# Mutating an antibody Fv against an IraD/Gp25-like protein

A glutamine on a helix of the target lies where both antibody chains meet, with heavy-chain residues packed against it and light-chain residues hydrogen bonded to it. The target is the IraD/Gp25-like domain-containing protein of Ephemeroptericola cinctiostellae, and the site spans this helix and nearby strands.

Target sequence: MDKYTGRALTPLRHLSQSIVVILTTPIGSRVMRRDFGSMLPRLVDRPVNLRFRTDVYYAVAEALKRWEPRVKVKSVALRLISDGKVRIDLWLDVLLSSGRRVPFTLDFELGRAA

Starting Fv: VH: EVQLVESGGGLVQPGGSLRLSCAASGFTISSYVIHWVRQAPGKGLEWVASIYTNSGSTSYADSVKGRFTISADTSKNTAYLQMNSLRAEDTAVYYCARSRSFRIEGEPVPLPSDYWGQGTLVTVSS VL: DIQMTQSPSSLSASVGDRVTITCRASQSIDYDLAWYQQKPGKAPKLLIYSADKLQSGVPSRFSGSRSGTDFTLTISSLQPEDFATYYCQQLYSGLTFGQGTKVEIK

Modelled complex:
Amino acid sequence: MDKYTGRALTPLRHLSQSIVVILTTPIGSRVMRRDFGSMLPRLVDRPVNLRFRTDVYYAVAEALKRWEPRVKVKSVALRLISDGKVRIDLWLDVLLSSGRRVPFTLDFELGRAA
Amino acid sequence: EVQLVESGGGLVQPGGSLRLSCAASGFTISSYVIHWVRQAPGKGLEWVASIYTNSGSTSYADSVKGRFTISADTSKNTAYLQMNSLRAEDTAVYYCARSRSFRIEGEPVPLPSDYWGQGTLVTVSS
Amino acid sequence: DIQMTQSPSSLSASVGDRVTITCRASQSIDYDLAWYQQKPGKAPKLLIYSADKLQSGVPSRFSGSRSGTDFTLTISSLQPEDFATYYCQQLYSGLTFGQGTKVEIK
């Protein structure tokens, strides 16, 4: 049995790989696409404050609006977990060509710089 | 800057053991999957082992199962490959690499390796 | 066990040529395919993820596509720095690499 494979729903797998790459790529890290990515990696290095969760939401929403417009962000949650890493949980809608919305969730972790 | 640095390679006789290290800097390994991939001289790439550092879950290629053990020490930001009962066909450059995984509706989905170390040579010869 | 059959095993091309490399999976792997470039004495470098998406920092002359179980890496106008060996990797079930395609100067 292949331990890498838990089969995600096929139509969303390809889309979600794009989403995670966008959100985990720091803006300015590409030579030819210097604005590709998101502010999210920089935000998770900062101390939590009153505006922090709003800033995280807008960083996610702006990046997806620009780089994966088929997807709308419904909400974002961020949790500090052990060892200087955070978990990001996303509640999303994918906008089909028919105009229908299909909800889904994804989550990933980001580490803070050591 | 993201770096992965392998060490611990060398010359060893068949049946011997070596322990390889993969020291990470510029990121925390606890949010990544760490892989070992090897390349025999003049040959292609072969996946060897992986560890999900967040859960400790491991997997191995059939060719090394039972002989090699991958591990990670998050406090040292380092992954390891313990290689026992070495054979001539284990001769290769050993790379460590990282990839991210994420979950859709709770189900894991991998991404390919975006950063690789420079490799460490293991030679198994009598 | 998913096998990745990569073709051709080698090719010769001139600067400016359009180069096409293919990988065929032994079964459906969805879009779970990556392409890597490796120069002699160096580690592999990721070019394409998810079959058709360009990795950060990779020139736009590189592209990937999928047709069923056949995957294609295209270099639209070969540059001197593109002479290297190219590998595909499936991520669907295990982590199997193709055998590689060496691109040489003509």

Every structure and outcome here comes from prediction rather than measurement. HC and LC mark the binder's heavy and light chains, numbered sequentially along each chain rather than by an antibody scheme.

The glutamine is target Gln17. At the start, CDR-H3 reaches from its helix to the strand carrying target Thr105 and Asp107, CDR-H1 sits near the end of that strand, and the LC loops line the helix.

## Trial 1: HC arginine 103 to isoleucine, LC glycine 94 to tyrosine

This pair is predicted to be strongly deleterious. In CDR-H3, HC Arg103 holds target Asp107 through a backbone hydrogen bond and a salt bridge, despite the like charge of target Arg87 nearby. Isoleucine cannot form that bridge, while tyrosine adds bulk at a CDR-L3 position with no lasting target contact. Either could explain why the variant cannot be placed reliably, and the starting design stays.

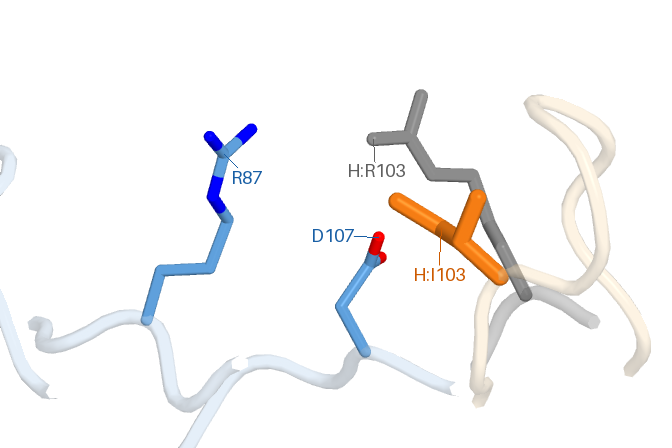
HC arginine 103 to isoleucine near target Arg87 and Asp107, with the old side chain gray, the new one orange and target residues blue. Only one of the repeated predictions is pictured each time, with dashes for its possible hydrogen bonds; the text counts only contacts that most of the models share.

## Trial 2: LC aspartate 30 to serine, LC aspartate 52 to tyrosine

The mutations are computed to be unfavorable and are dropped. LC Asp30 rests against target Thr10, which serine only grazes. LC Tyr52 keeps the aspartate's hydrogen bond to target His14 and adds packing, while CDR-H3 trades contacts at target Arg7 and Ala8 for Leu9. These mixed changes do not clearly explain the result.

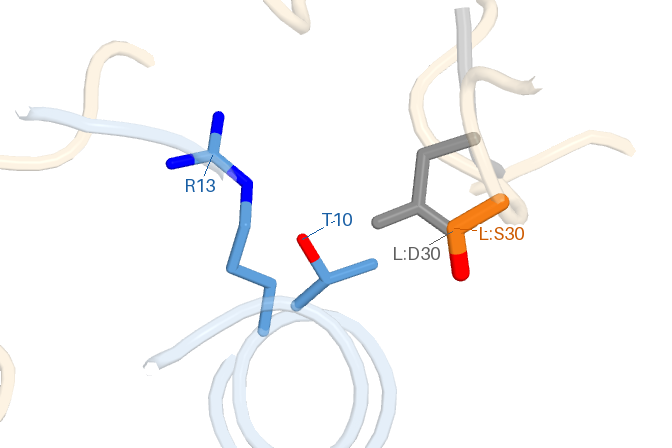
LC aspartate 30 to serine beside target Thr10 and Arg13.

## Trial 3: HC threonine 28 to leucine, HC phenylalanine 102 to glutamate

The predicted effect is highly deleterious, so neither mutation is kept. HC Thr28 only skims the target, whereas HC Phe102 lies between helix and strand against target Ser16, Gln17, Val20 and Phe108. No dependable complex emerges, plausibly because a carboxylate is costly to bury on that partly nonpolar surface.

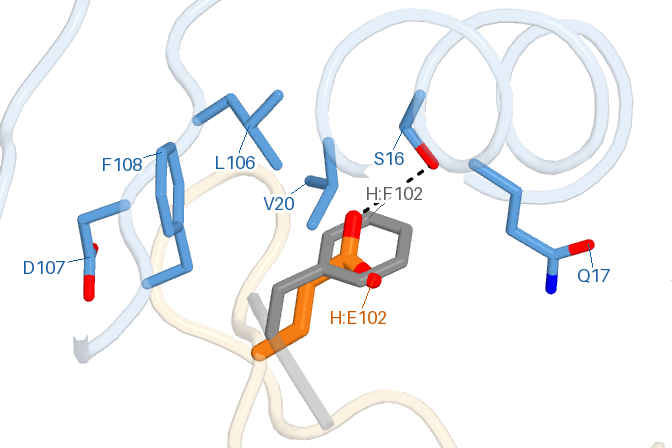
HC phenylalanine 102 to glutamate among target Ser16, Gln17, Val20 and Phe108.

## Trial 4: HC threonine 28 to asparagine, LC lysine 53 to tyrosine

Together these are predicted to be beneficial, and the variant becomes the best design so far. HC Asn28 settles against target Gly111, which threonine only brushed. In CDR-L2, LC Tyr53 retains the lysine's packing against target His14 and Ser18 and adds a hydrogen bond to the His14 backbone. The closer fit apparently outweighs CDR-H3 contacts lost at target Arg7 and Ala8, though neither mutation can be credited alone.

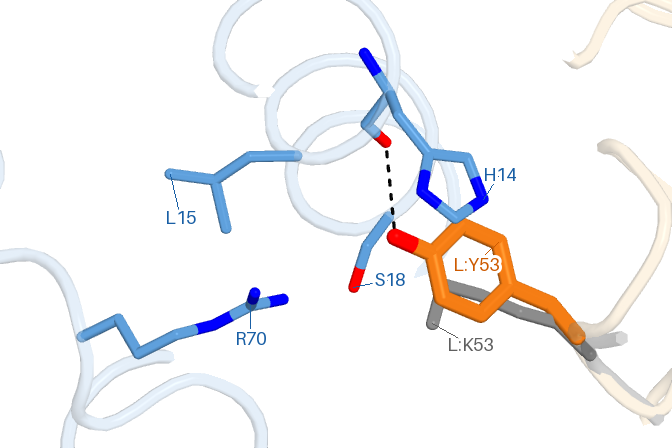
LC lysine 53 to tyrosine with target His14, Leu15, Ser18 and Arg70.

## Trial 5: HC serine 30 to glutamine, HC leucine 111 to phenylalanine

Against the best design so far, this variant is computed to be unfavorable and is set aside. HC Gln30 touches target Lys85 but loses the backbone hydrogen bond that serine made there. HC Phe111 meets target Gln17 and Val21 just as leucine did. The lost bond or the added bulk may be responsible, even though LC Tyr53 gains hydrogen bonds to target His14 and Arg70.

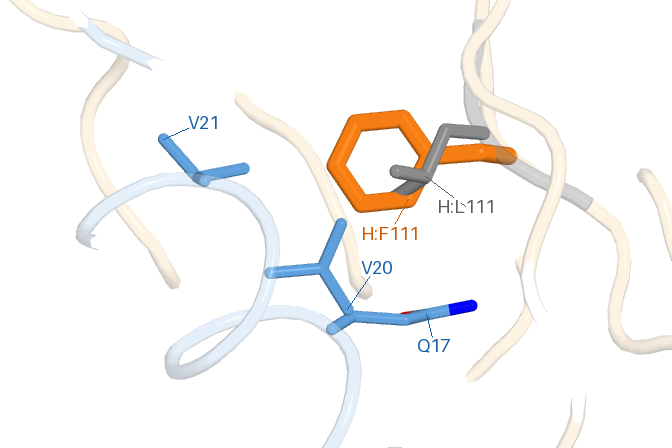
HC leucine 111 to phenylalanine beside target Gln17, Val20 and Val21.

## Trial 6: HC glutamate 105 to leucine, LC aspartate 30 to tryptophan

This combination is computed to be very unfavorable and is discarded. HC Glu105 hydrogen bonds to the backbone and side chain of target Thr105, and LC Asp30 now forms a salt bridge with target Arg13 besides touching Thr10. The variant has no trustworthy placement, which suggests that hydrophobic groups substitute poorly for one or both carboxylates.

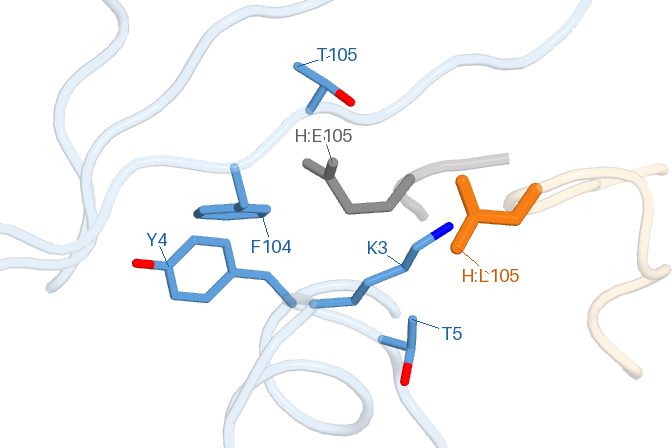
HC glutamate 105 to leucine, overlaid on the earlier pose, near target Tyr4, Phe104 and Thr105.

## Trial 7: HC isoleucine 104 to phenylalanine, HC leucine 111 to methionine

This pair is computed to be favorable, and both mutations carry forward. HC Ile104 contacts target Leu12, Phe104 and Leu106. The new ring keeps these and also reaches target Tyr4, Arg13 and Ser16, so it probably fills the hydrophobic space between helix and strand more fully. HC Met111 keeps target Gln17 but gives up Val21, which HC Arg100 now touches while gaining a hydrogen bond to target Thr25. Either mutation may contribute.

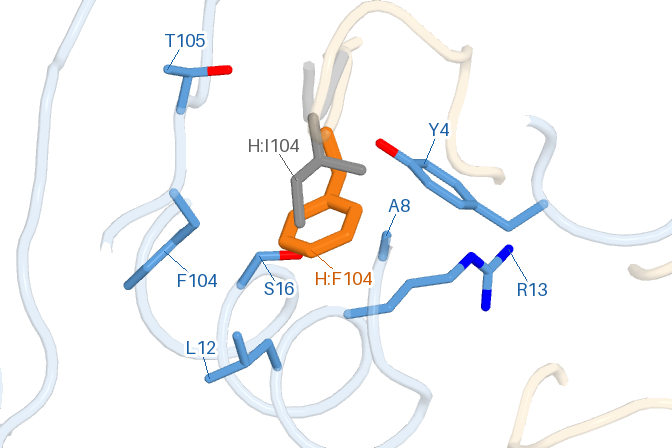
HC isoleucine 104 to phenylalanine among target Tyr4, Leu12, Arg13, Ser16 and Phe104.

## Trial 8: HC serine 30 to phenylalanine, HC proline 110 to threonine

A beneficial effect is predicted, and both mutations join the best design so far. HC Phe30 exchanges the backbone hydrogen bond to target Lys85 for packing across target Ile81, Lys85 and Glu109, whose aliphatic portions can support a ring. Nearby, HC Asn54 gains a hydrogen bond and HC Arg103 a salt bridge to target Glu109. HC Pro110 hardly met the helix and threonine makes no steady contact, so any effect there is probably indirect.

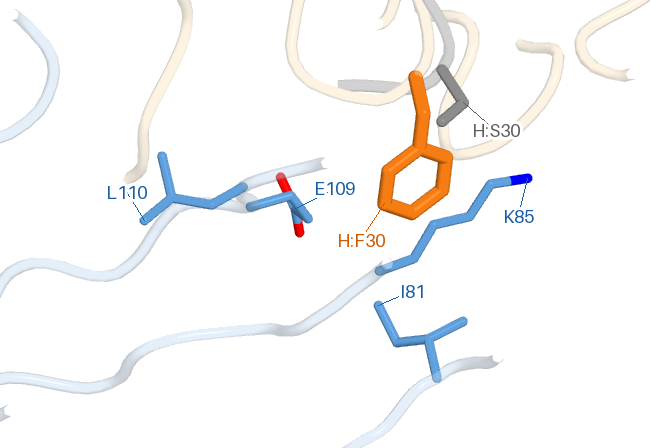
HC serine 30 to phenylalanine with target Ile81, Lys85, Glu109 and Leu110.

## Trial 9: HC arginine 100 to serine, HC phenylalanine 102 to leucine

These mutations are predicted to be severely deleterious and are not retained. HC Arg100 hydrogen bonds to target Thr24 and Thr25, and HC Phe102 covers target Ser16, Gln17, Val20 and Leu106. The variant docks differently, with HC Ser100 on target Tyr57 and HC Leu102 among target Arg53, Thr54, Tyr57 and Val76. The smaller side chains seem unable to hold the original site.

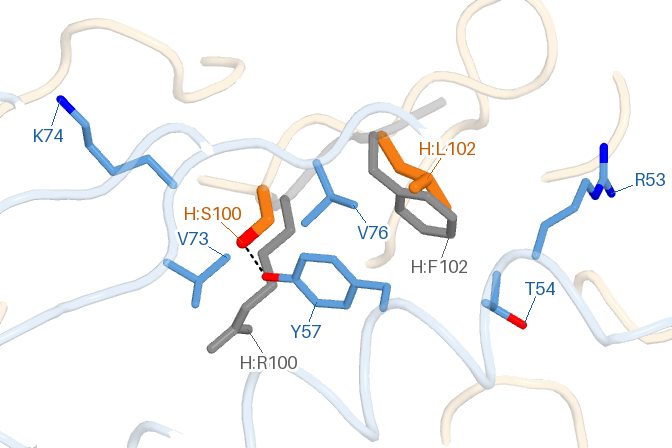
HC phenylalanine 102 to leucine and arginine 100 to serine near target Arg53, Tyr57 and Val76, with the old binder overlaid on the new pose.

## Trial 10: HC phenylalanine 104 to tyrosine, HC valine 109 to alanine

The computed outcome is strongly unfavorable, leaving the best design so far unchanged. Tyrosine brings a hydroxyl to a ring surrounded by target Leu9, Leu12, Phe104 and Leu106, and alanine trims a valine that leans on target Arg13 and Gln17. No reliable complex is found, so a buried hydroxyl and lost packing both remain possible causes.

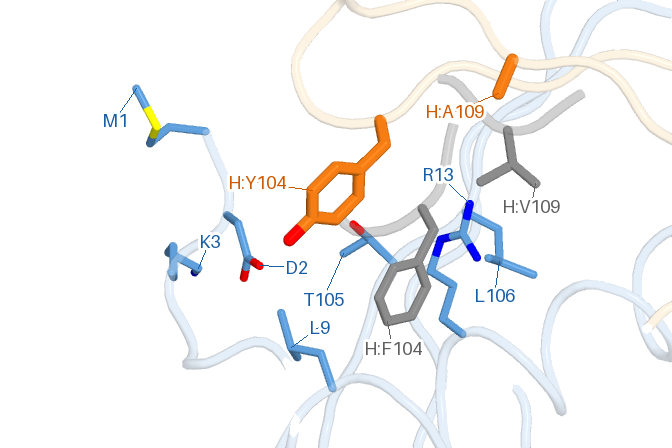
HC phenylalanine 104 to tyrosine and valine 109 to alanine, overlaid on the earlier pose, near target Leu9, Arg13 and Leu106.

## Trial 11: HC phenylalanine 102 to tyrosine, HC phenylalanine 104 to serine

This variant is predicted to be deleterious and is dropped. HC Tyr102 preserves the ring's packing and adds hydrogen bonds to target Ser16 and the Gln17 backbone. HC Ser104, however, scarcely reaches the surface that phenylalanine covered. Emptying that hydrophobic space is the likelier cost, although the salt bridge from LC Asp30 to target Arg13 also disappears.

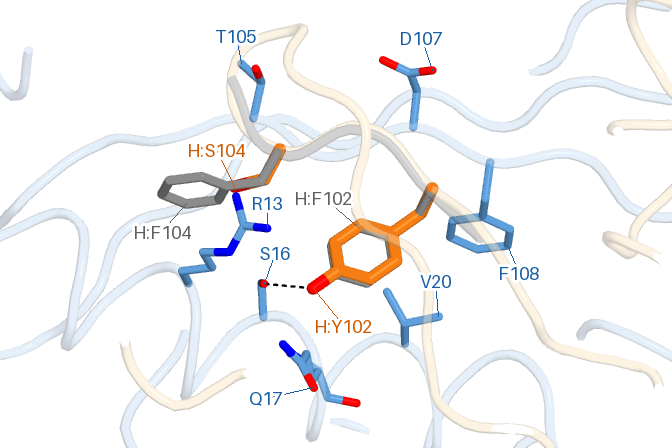
HC phenylalanine 102 to tyrosine and phenylalanine 104 to serine with target Ser16, Gln17, Val20 and Thr105.

## Trial 12: LC tyrosine 49 to isoleucine, LC aspartate 52 to asparagine

An unfavorable effect is computed, and neither mutation stays. The framework residue LC Tyr49 lies against target Val21, whereas isoleucine merely brushes target Gln17. LC Asn52 keeps the hydrogen bond to target His14. The missing ring may matter more, and CDR-H3 also loses contacts with target Arg13, Ser16 and Thr25.

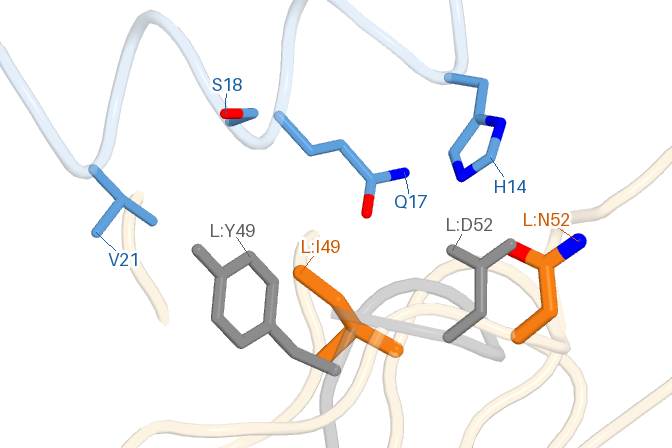
LC tyrosine 49 to isoleucine and aspartate 52 to asparagine beside target His14, Gln17, Ser18 and Val21.

## Trial 13: HC asparagine 28 to threonine, LC tyrosine 53 to lysine

Restoring these starting residues is predicted to be strongly deleterious, so asparagine and tyrosine remain. HC Asn28 and LC Tyr53 hydrogen bond to the target backbone at Arg112 and His14, respectively. Without them the binder shifts: HC Thr28 bonds to target Lys74 and Asp93, and LC Lys53 pairs with target Asp55, close to the like charge of Arg51. This agrees with trial 4 but again does not separate the two positions.

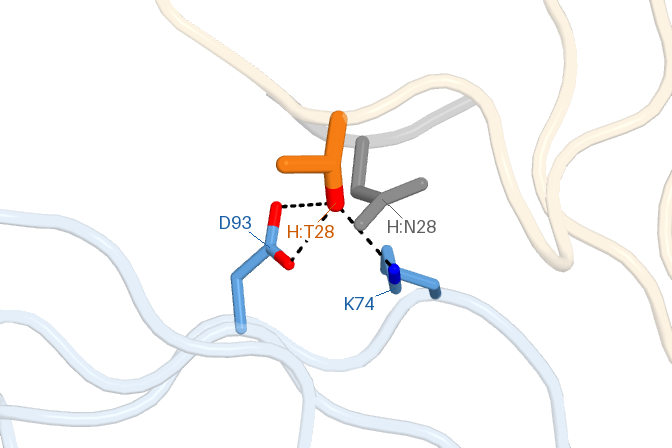
HC asparagine 28 to threonine near target Lys74 and Asp93, with the old binder overlaid on the new pose.

## Trial 14: LC aspartate 30 to glycine, LC serine 50 to histidine

The pair is computed to be highly unfavorable and is discarded. Glycine removes the charge that pairs with target Arg13. LC Ser50 fits closely against the helix, hydrogen bonding to target His14 and Gln17, and histidine may be too large there. The variant has no convincing placement with which to check either idea.

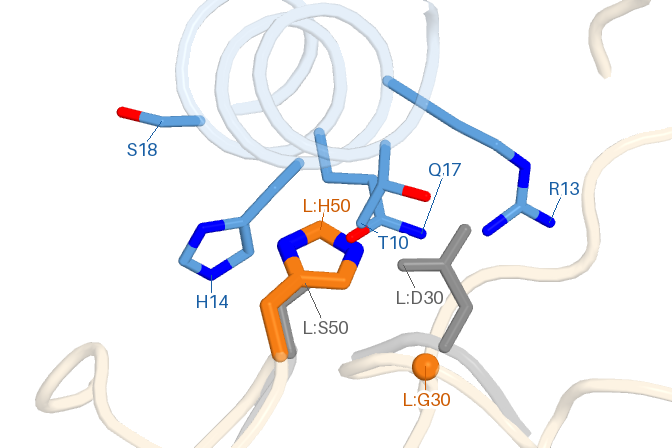
LC serine 50 to histidine and aspartate 30 to glycine, overlaid on the earlier pose, near target Arg13, His14 and Gln17.

## Trial 15: HC arginine 103 to lysine, HC phenylalanine 104 to glutamate

A large deleterious effect is predicted, and the best design so far stands. Lysine keeps the positive charge but may not reproduce arginine's bridges to target Asp107 and Glu109. Glutamate puts a charge where the ring lay among target Leu9, Leu12 and Leu106. That seems the harsher change, but the complex cannot be modelled with confidence.

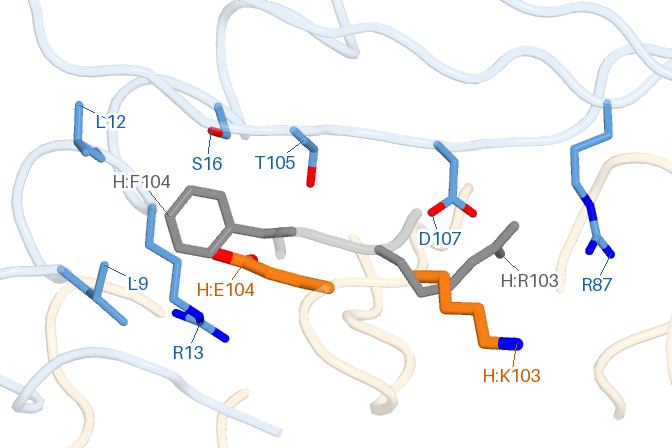
HC phenylalanine 104 to glutamate and arginine 103 to lysine, overlaid on the earlier pose, near target Leu9, Leu12 and Asp107.

## Trial 16: HC arginine 103 to glutamine, LC tyrosine 31 to serine

These mutations are computed to be very unfavorable and are not kept. Neutral glutamine cannot form salt bridges with target Asp107 and Glu109, and serine lacks the CDR-L1 ring that covers target Thr10 and His14. Either loss could account for the absence of a well-defined complex.

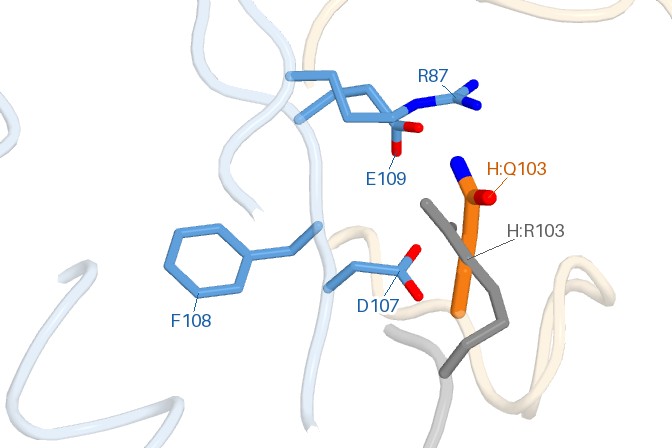
HC arginine 103 to glutamine, overlaid on the earlier pose, near target Arg87, Asp107, Phe108 and Glu109.

## The final design

The best design overall comes from trial 8. It carries HC Asn28, Phe30, Phe104, Thr110 and Met111 together with LC Tyr53. This set is predicted to be strongly beneficial relative to the start, and its interface is modelled with confidence.

Final Fv: VH: EVQLVESGGGLVQPGGSLRLSCAASGFNIFSYVIHWVRQAPGKGLEWVASIYTNSGSTSYADSVKGRFTISADTSKNTAYLQMNSLRAEDTAVYYCARSRSFRFEGEPVTMPSDYWGQGTLVTVSS VL: DIQMTQSPSSLSASVGDRVTITCRASQSIDYDLAWYQQKPGKAPKLLIYSADYLQSGVPSRFSGSRSGTDFTLTISSLQPEDFATYYCQQLYSGLTFGQGTKVEIK

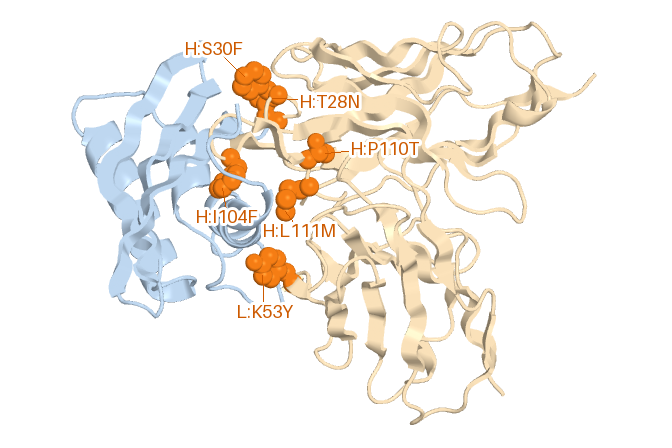
The whole final complex, with the target pale blue, the binder pale orange and side chains that differ from the start as orange spheres.

## What this target wants from a binder

Because the mutations come in pairs, preferences at single positions are inferences. The predictions favor a CDR-H3 that lays phenylalanines at HC 102 and 104 between the target's helix and strand. Around them they favor polar partners: HC Arg103 for target Asp107 and Glu109, HC Glu105 for target Thr105, and HC Arg100 for target Thr24 and Thr25.

Along the helix, the predictions favor tyrosines at LC 31, 49 and 53, a small hydrogen-bonding residue at LC 50 beside target Gln17, and an acid at LC 30 facing target Arg13. In CDR-H1, they favor HC Asn28 against the loop at target Gly111 and Arg112, and HC Phe30 over target Ile81 and Lys85.

They disfavor variants that put a negative charge at HC 102 or 104, a small or hydroxyl-bearing residue at HC 104, or bulk at LC 50, as well as those that replace HC Arg103 or strip the LC rings from the helix.